User: The target is proline dehydrogenase from Actinomadura, possibly a single domain of it.

Target sequence: MSFPWTNLITAGSTLIAALGGASLTALLSGRAESHRLAHERLMNRAHQRTEGYADFLRIAQADARLLGIAGFRFSHGVPDDEEAQKMIDEMSEIVVVFQGACARVEIVGSEAAASAARRVSEAAALVGQRLRISYLSGQPVDLDAGTAEHAELKRTIDQFSQLCRQELADAD

Starting nanobody, numbered sequentially along the chain: QLQLVESGGGLVQAGGSMRLSCAASGTGKPGIMGWHRQAPGKQRELVAKIWDDVTIYDDSVKGRFTISRDNTKNTVYLQMNSLKVEDTAVYYCAATAYGKRELPYWGQGTQVTVSS

Model: All structures and binding outcomes here are computed, reflecting the quality of a predicted interface with no experiment behind them.

User: What does K100->F do in the binder's CDR3?

Model: K100 only grazes the target's D81 and Y135. With phenylalanine there, predicted binding is greatly reduced, and the variant cannot be placed reliably on the target. A bulky hydrophobic ring may be a poor replacement for a flexible, positive side chain near acidic D81.

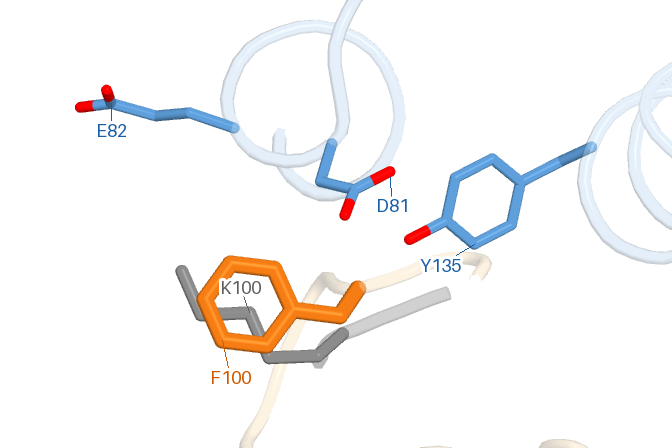
K100->F, with the old side chain in gray, the new one in orange and target residues D81, E82 and Y135 in blue. Throughout, dashed lines are the polar contacts of just the one model drawn; some don't hold up in repeat predictions, and the text doesn't count them.

User: What about K49->I in CDR2?

Model: K49 rests against the target's L136 and hydrogen-bonds to its backbone. The variant underperforms the starting design in silico, and its binding position is uncertain. Isoleucine's side chain cannot donate a hydrogen bond, which probably explains the loss.

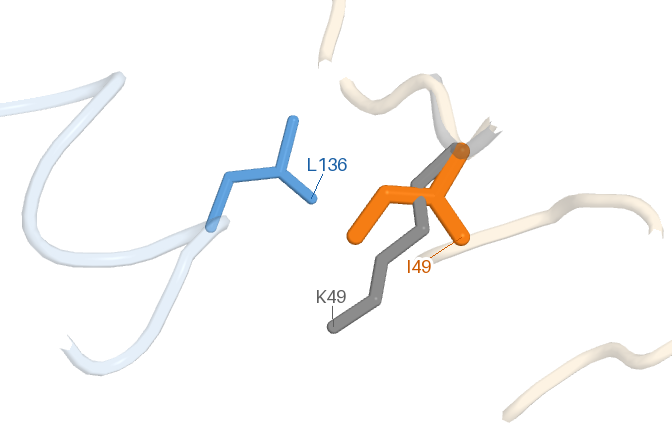
K49->I beside target L136, with the variant laid onto the earlier design's pose.

User: How does I56->Y fare in the same loop?

Model: I56 lies against the target's L136 and S137. The modelled interaction gets much weaker, and no dependable arrangement of the complex emerges. A compact aliphatic side chain may fit this spot better than a long aromatic one.

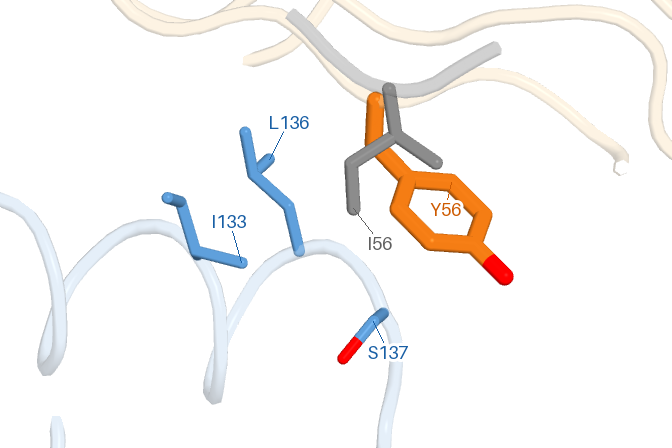
I56->Y with target residues I133, L136 and S137.

User: Back at the lysine that bonds to the backbone of target L136, what happens with K49->W?

Model: It is predicted to destabilize the complex severely, leaving no trustworthy contacts to inspect. Both isoleucine and tryptophan fall short here, which suggests that hydrophobic surface cannot replace lysine's slender reach and terminal amine. Tryptophan's bulk may add to the cost.

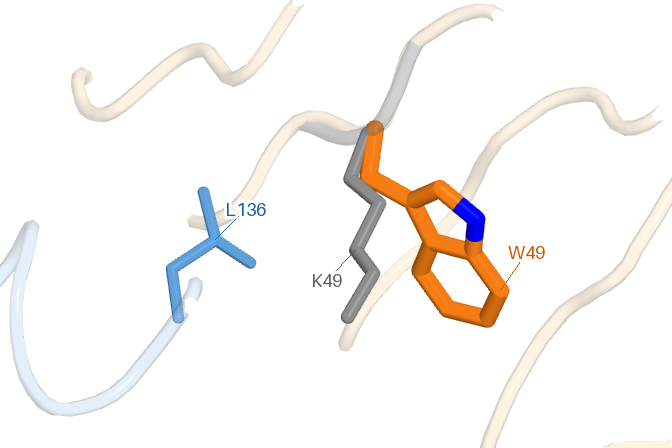
K49->W near target L136, with the variant superimposed on the earlier design's pose.

User: And K100->G, which removes the side chain that skims target D81 and Y135?

Model: Predicted binding is reduced relative to the start, and the docking is unresolved. Lysine's faint contacts hardly explain that. Its charge may help from a distance, or glycine may make CDR3 too flexible.

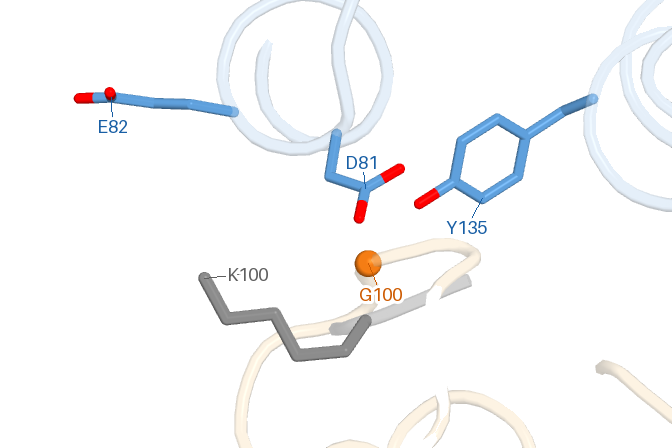
K100->G with target residues D81, E82 and Y135.

User: What does the neighbouring substitution G99->Y do?

Model: G99, in CDR3, makes only glancing contact with the target's D81, Q85 and Y135. The tyrosine variant underperforms by a wide margin in silico and has no well-defined placement. There may be little room for a ring, or the loop may need a backbone shape that glycine adopts more easily.

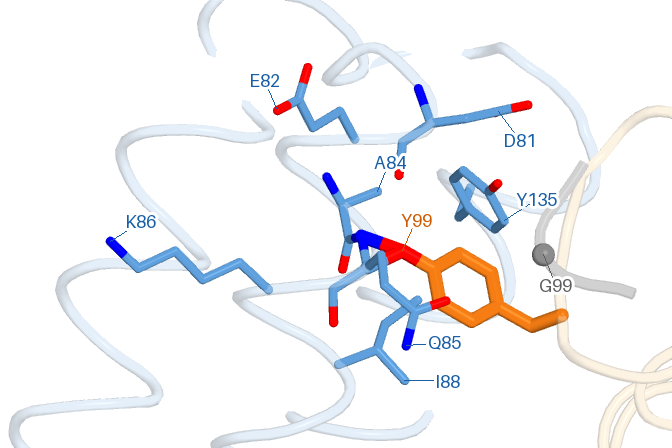
G99->Y among target residues including D81, Q85, I88 and Y135.

User: What happens with D52->L in CDR2?

Model: D52 forms a salt bridge with the target's R132. Predicted binding is greatly improved with leucine, and this variant becomes the running best.

L52 lies against R132, and the binder's D53, already salt-bridged to that arginine, now packs against it too. Arginine offers a hydrocarbon stem as well as a charged tip. One acid may be enough for the charge, with leucine covering nonpolar surface and removing the repulsion between adjacent aspartates.

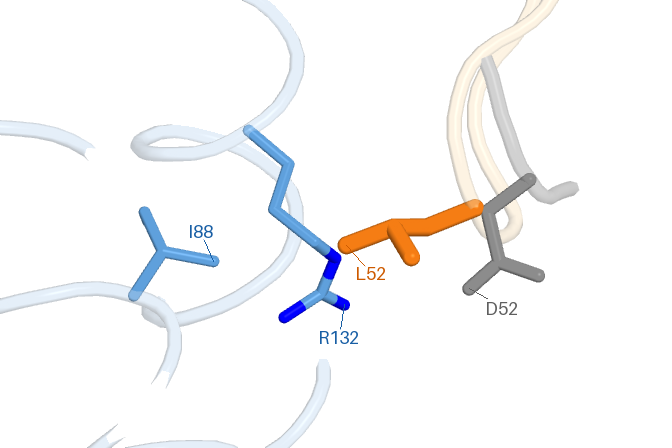
D52->L with target residues I88 and R132.

User: With L52 carried forward, what does W51->F do?

Model: W51, in CDR2, nestles among the target's I88, R132, Y135 and L136. The modelled interaction gets stronger with phenylalanine, so F51 joins L52 in the running best.

The smaller ring keeps the same partners. Elsewhere, binder I32 gains contact with target Y135 and binder Y98 hydrogen-bonds to target Q85, while binder D53 gives up its packing against R132 but keeps the salt bridge. Phenylalanine plausibly fills the site while letting the surrounding loops settle more favourably.

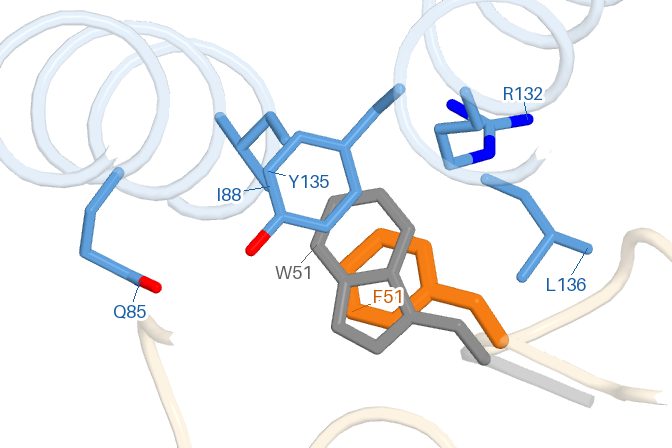
W51->F with target residues Q85, I88, R132, Y135 and L136.

User: How does T55->N compare with that design?

Model: T55, in CDR2, just brushes the target's L136. Predicted binding is essentially unchanged, and the running best keeps threonine. N55 lightly touches target I133 and L136, while binder V54 loses its packing against L136. Position 55 seems peripheral enough to accept either small polar residue.

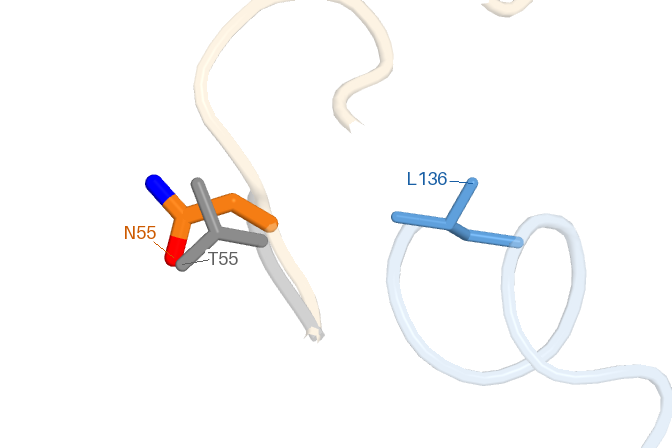
T55->N beside target L136.

User: What does I56->Y do now that F51 and L52 are present?

Model: I56 still sits against the target's L136 and S137. The variant underperforms the running best in silico. Y56 keeps the contact with L136 but not S137, and binder V54 loses a contact it has with target Q129 in the running best. Tyrosine is unfavourable in both backgrounds, perhaps because its ring shifts this stretch of CDR2 on the target helix.

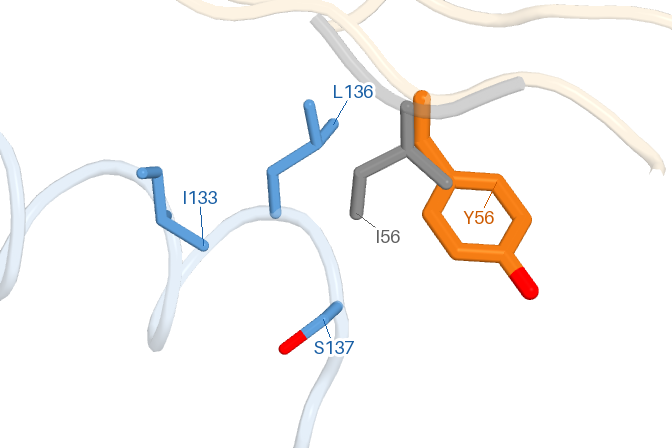
I56->Y alongside target residues I133, L136 and S137.

User: What about V54->K?

Model: V54, in CDR2, tucks against the target's Q129, R132, I133 and L136. Lysine is predicted to destabilize the complex greatly, and no reliable binding geometry is found. A long, charged side chain probably fits this largely nonpolar niche poorly, and R132 may repel it as well.

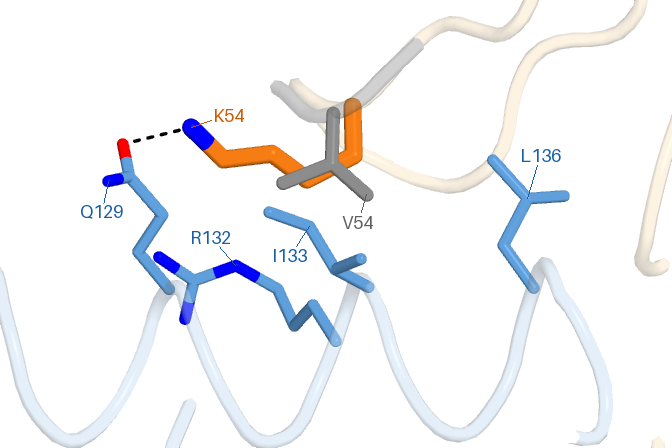
V54->K with target residues Q129, R132, I133 and L136.

User: And D53->N, one position earlier?

Model: D53 supplies CDR2's remaining salt bridge to the target's R132. With the neutral amide, the modelled interaction gets weaker. N53 makes a hydrogen bond to R132 instead, binder V54 loses its packing against target L136, and binder R101 loses its backbone hydrogen bond to target D81. Since asparagine and aspartate are similar in size, the missing charge is the likely cause.

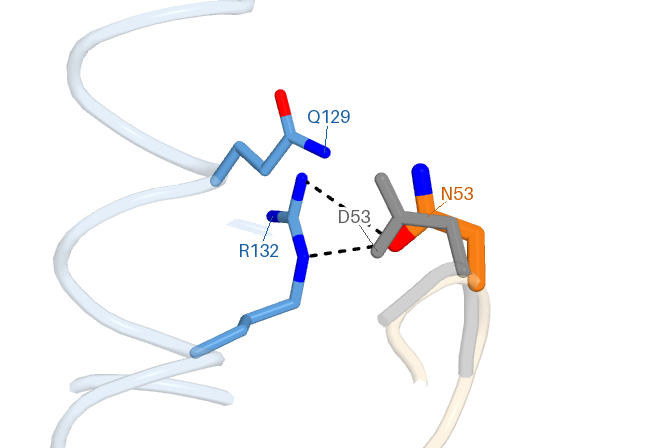
D53->N with target residues Q129 and R132.

User: F51 contacts the target's I88, R132, Y135 and L136. What follows from F51->I?

Model: Predicted binding is sharply reduced, and the complex is too uncertain for its contacts to be read. Hydrophobicity alone seems insufficient here. Branched isoleucine probably cannot span the patch that the flat rings of phenylalanine and tryptophan both cover.

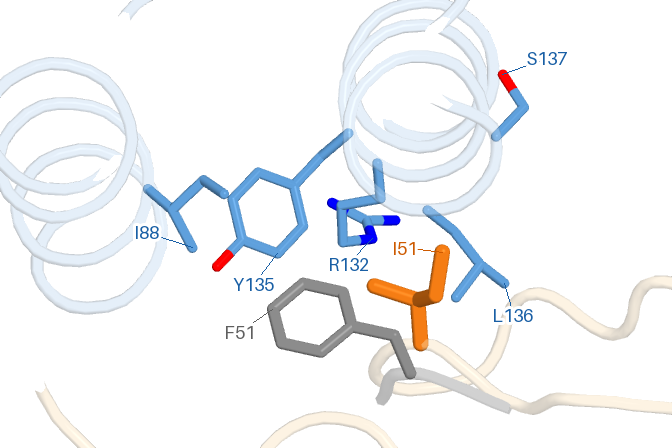
F51->I laid onto the earlier design's pose, with target residues I88, R132, Y135, L136 and S137.

User: Over in CDR3, what does R101->Y do?

Model: R101 holds the target's D81 through a salt bridge and a backbone hydrogen bond, and leans on target Y135. In silico, the variant heavily underperforms the running best.

Y101 trades those interactions for simple packing against target D81 and E82. Binder Y98 also loses its hydrogen bond to target Q85, though it gains packing against D89. A neutral ring apparently cannot make up for the charge pairing at this acidic patch.

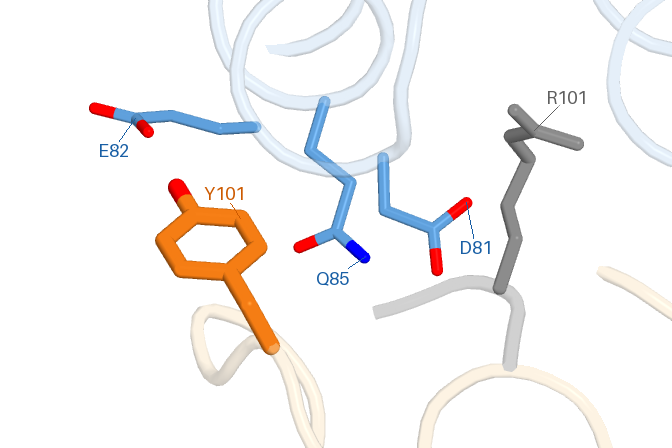
R101->Y with target residues D81, E82 and Q85, and the old binder laid onto the new pose.

User: How does F51->V fare, replacing the ring that sits among target I88, R132, Y135 and L136?

Model: The modelled interaction becomes far weaker, with no credible placement of the nanobody. Valine is smaller still than isoleucine and probably leaves the site underfilled. Of the residues compared here, phenylalanine appears to offer the best balance of coverage and bulk.

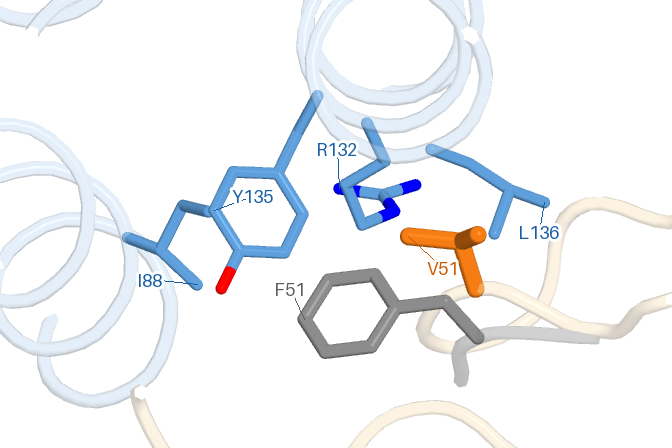
F51->V laid onto the earlier design's pose, with target residues I88, R132, Y135 and L136.

User: What about R101->I, at the arginine that engages target D81 and Y135?

Model: This substitution is predicted to destabilize the complex markedly, and the binding mode is left undetermined. Isoleucine has neither arginine's reach nor its charge. Together with the tyrosine variant, this points to the salt bridge with D81 as a likely anchor for CDR3.

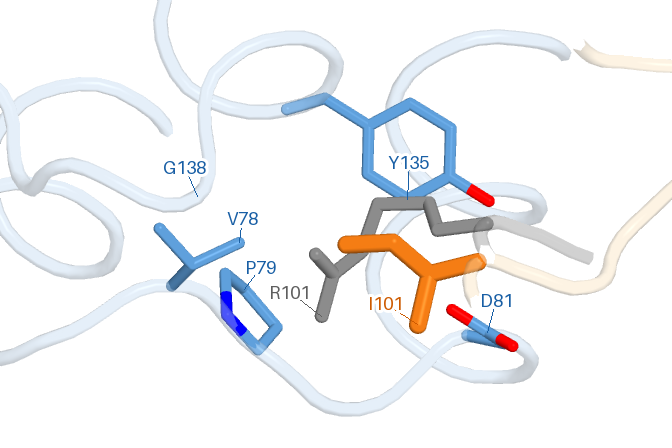
R101->I with target residues V78, P79, D81, Y135 and G138.

User: And K100->H, where lysine makes only light contact with target D81 and Y135?

Model: Predicted binding stays about level, so the running best retains K100. Histidine skims the same target residues. Because it is mostly neutral at physiological pH, a full positive charge may not be needed. The losses with phenylalanine and glycine could instead reflect a preference for a polar side chain, although those variants are built on the starting design.

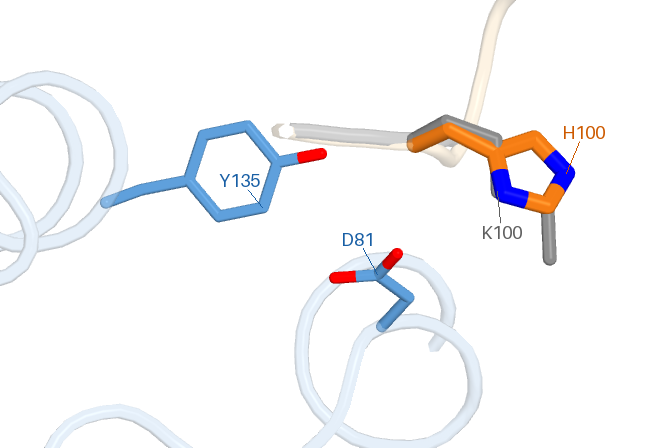
K100->H with target residues D81 and Y135.

User: What does V54->I do, where valine meets the target's Q129, R132, I133 and L136?

Model: Predicted binding is greatly reduced. I54 reaches the same target residues, but binder I32 loses its packing against target Y135, and binder F51 its packing against target R132. The extra methylene group may wedge the surfaces apart enough to disturb other contacts. Since the longer lysine also fares poorly, this niche seems to have a tight size limit.

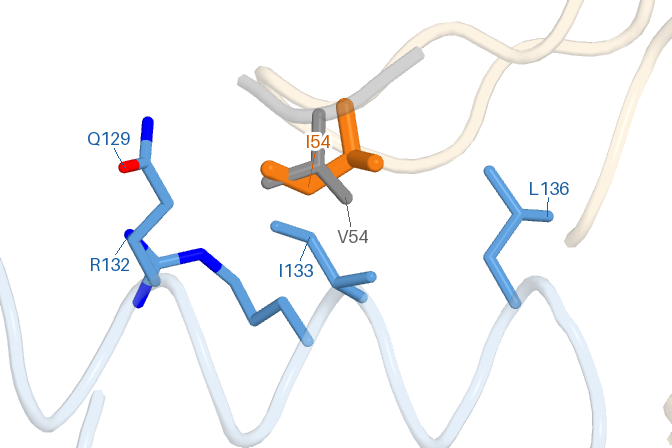
V54->I with target residues Q129, R132, I133 and L136.

User: Which design ranks highest overall?

Model: It is the variant carrying D52->L and W51->F, which far outperforms the starting nanobody in silico and has a confidently predicted interface.

Its sequence: QLQLVESGGGLVQAGGSMRLSCAASGTGKPGIMGWHRQAPGKQRELVAKIFLDVTIYDDSVKGRFTISRDNTKNTVYLQMNSLKVEDTAVYYCAATAYGKRELPYWGQGTQVTVSS

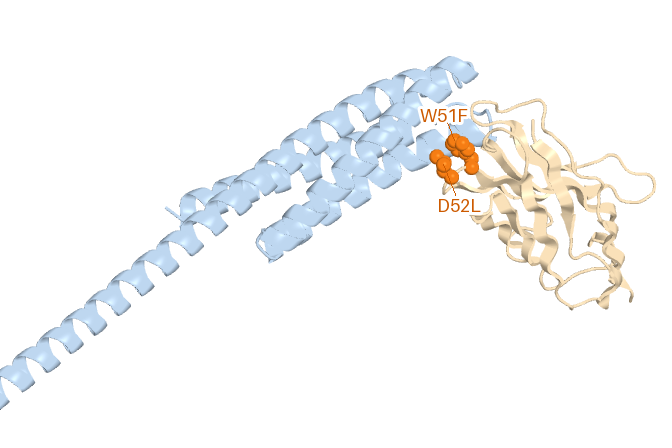
The whole final complex, with the target in pale blue, the binder in pale orange and the substituted side chains F51 and L52 as orange spheres.

User: What does this target want from a binder?

Model: The predictions favor a closely fitted hydrophobic surface against the target's helical residues from Q129 to S137, supplied mostly by CDR2. On the binder, that means a moderately sized aromatic ring at F51, which also reaches target I88, a small branched residue at V54 and an aliphatic one at I56. I32 in CDR1 adds contact with target Y135 and L136.

Around that core, they favor specific polar partners. Target R132 is best served by nonpolar L52 beside acidic D53, and the backbone of target L136 by a hydrogen bond from K49. In CDR3, R101 pairs with target D81, and Y98 hydrogen-bonds to target Q85 and D89. Binder positions 55 and 100 offer some latitude, accepting asparagine and histidine respectively with no clear gain.

The predictions argue against enlarging the binder's V54, putting tyrosine at 56 or 99, shrinking F51 to a branched aliphatic residue, placing phenylalanine or glycine at 100, and removing the charges of K49, D53 or R101.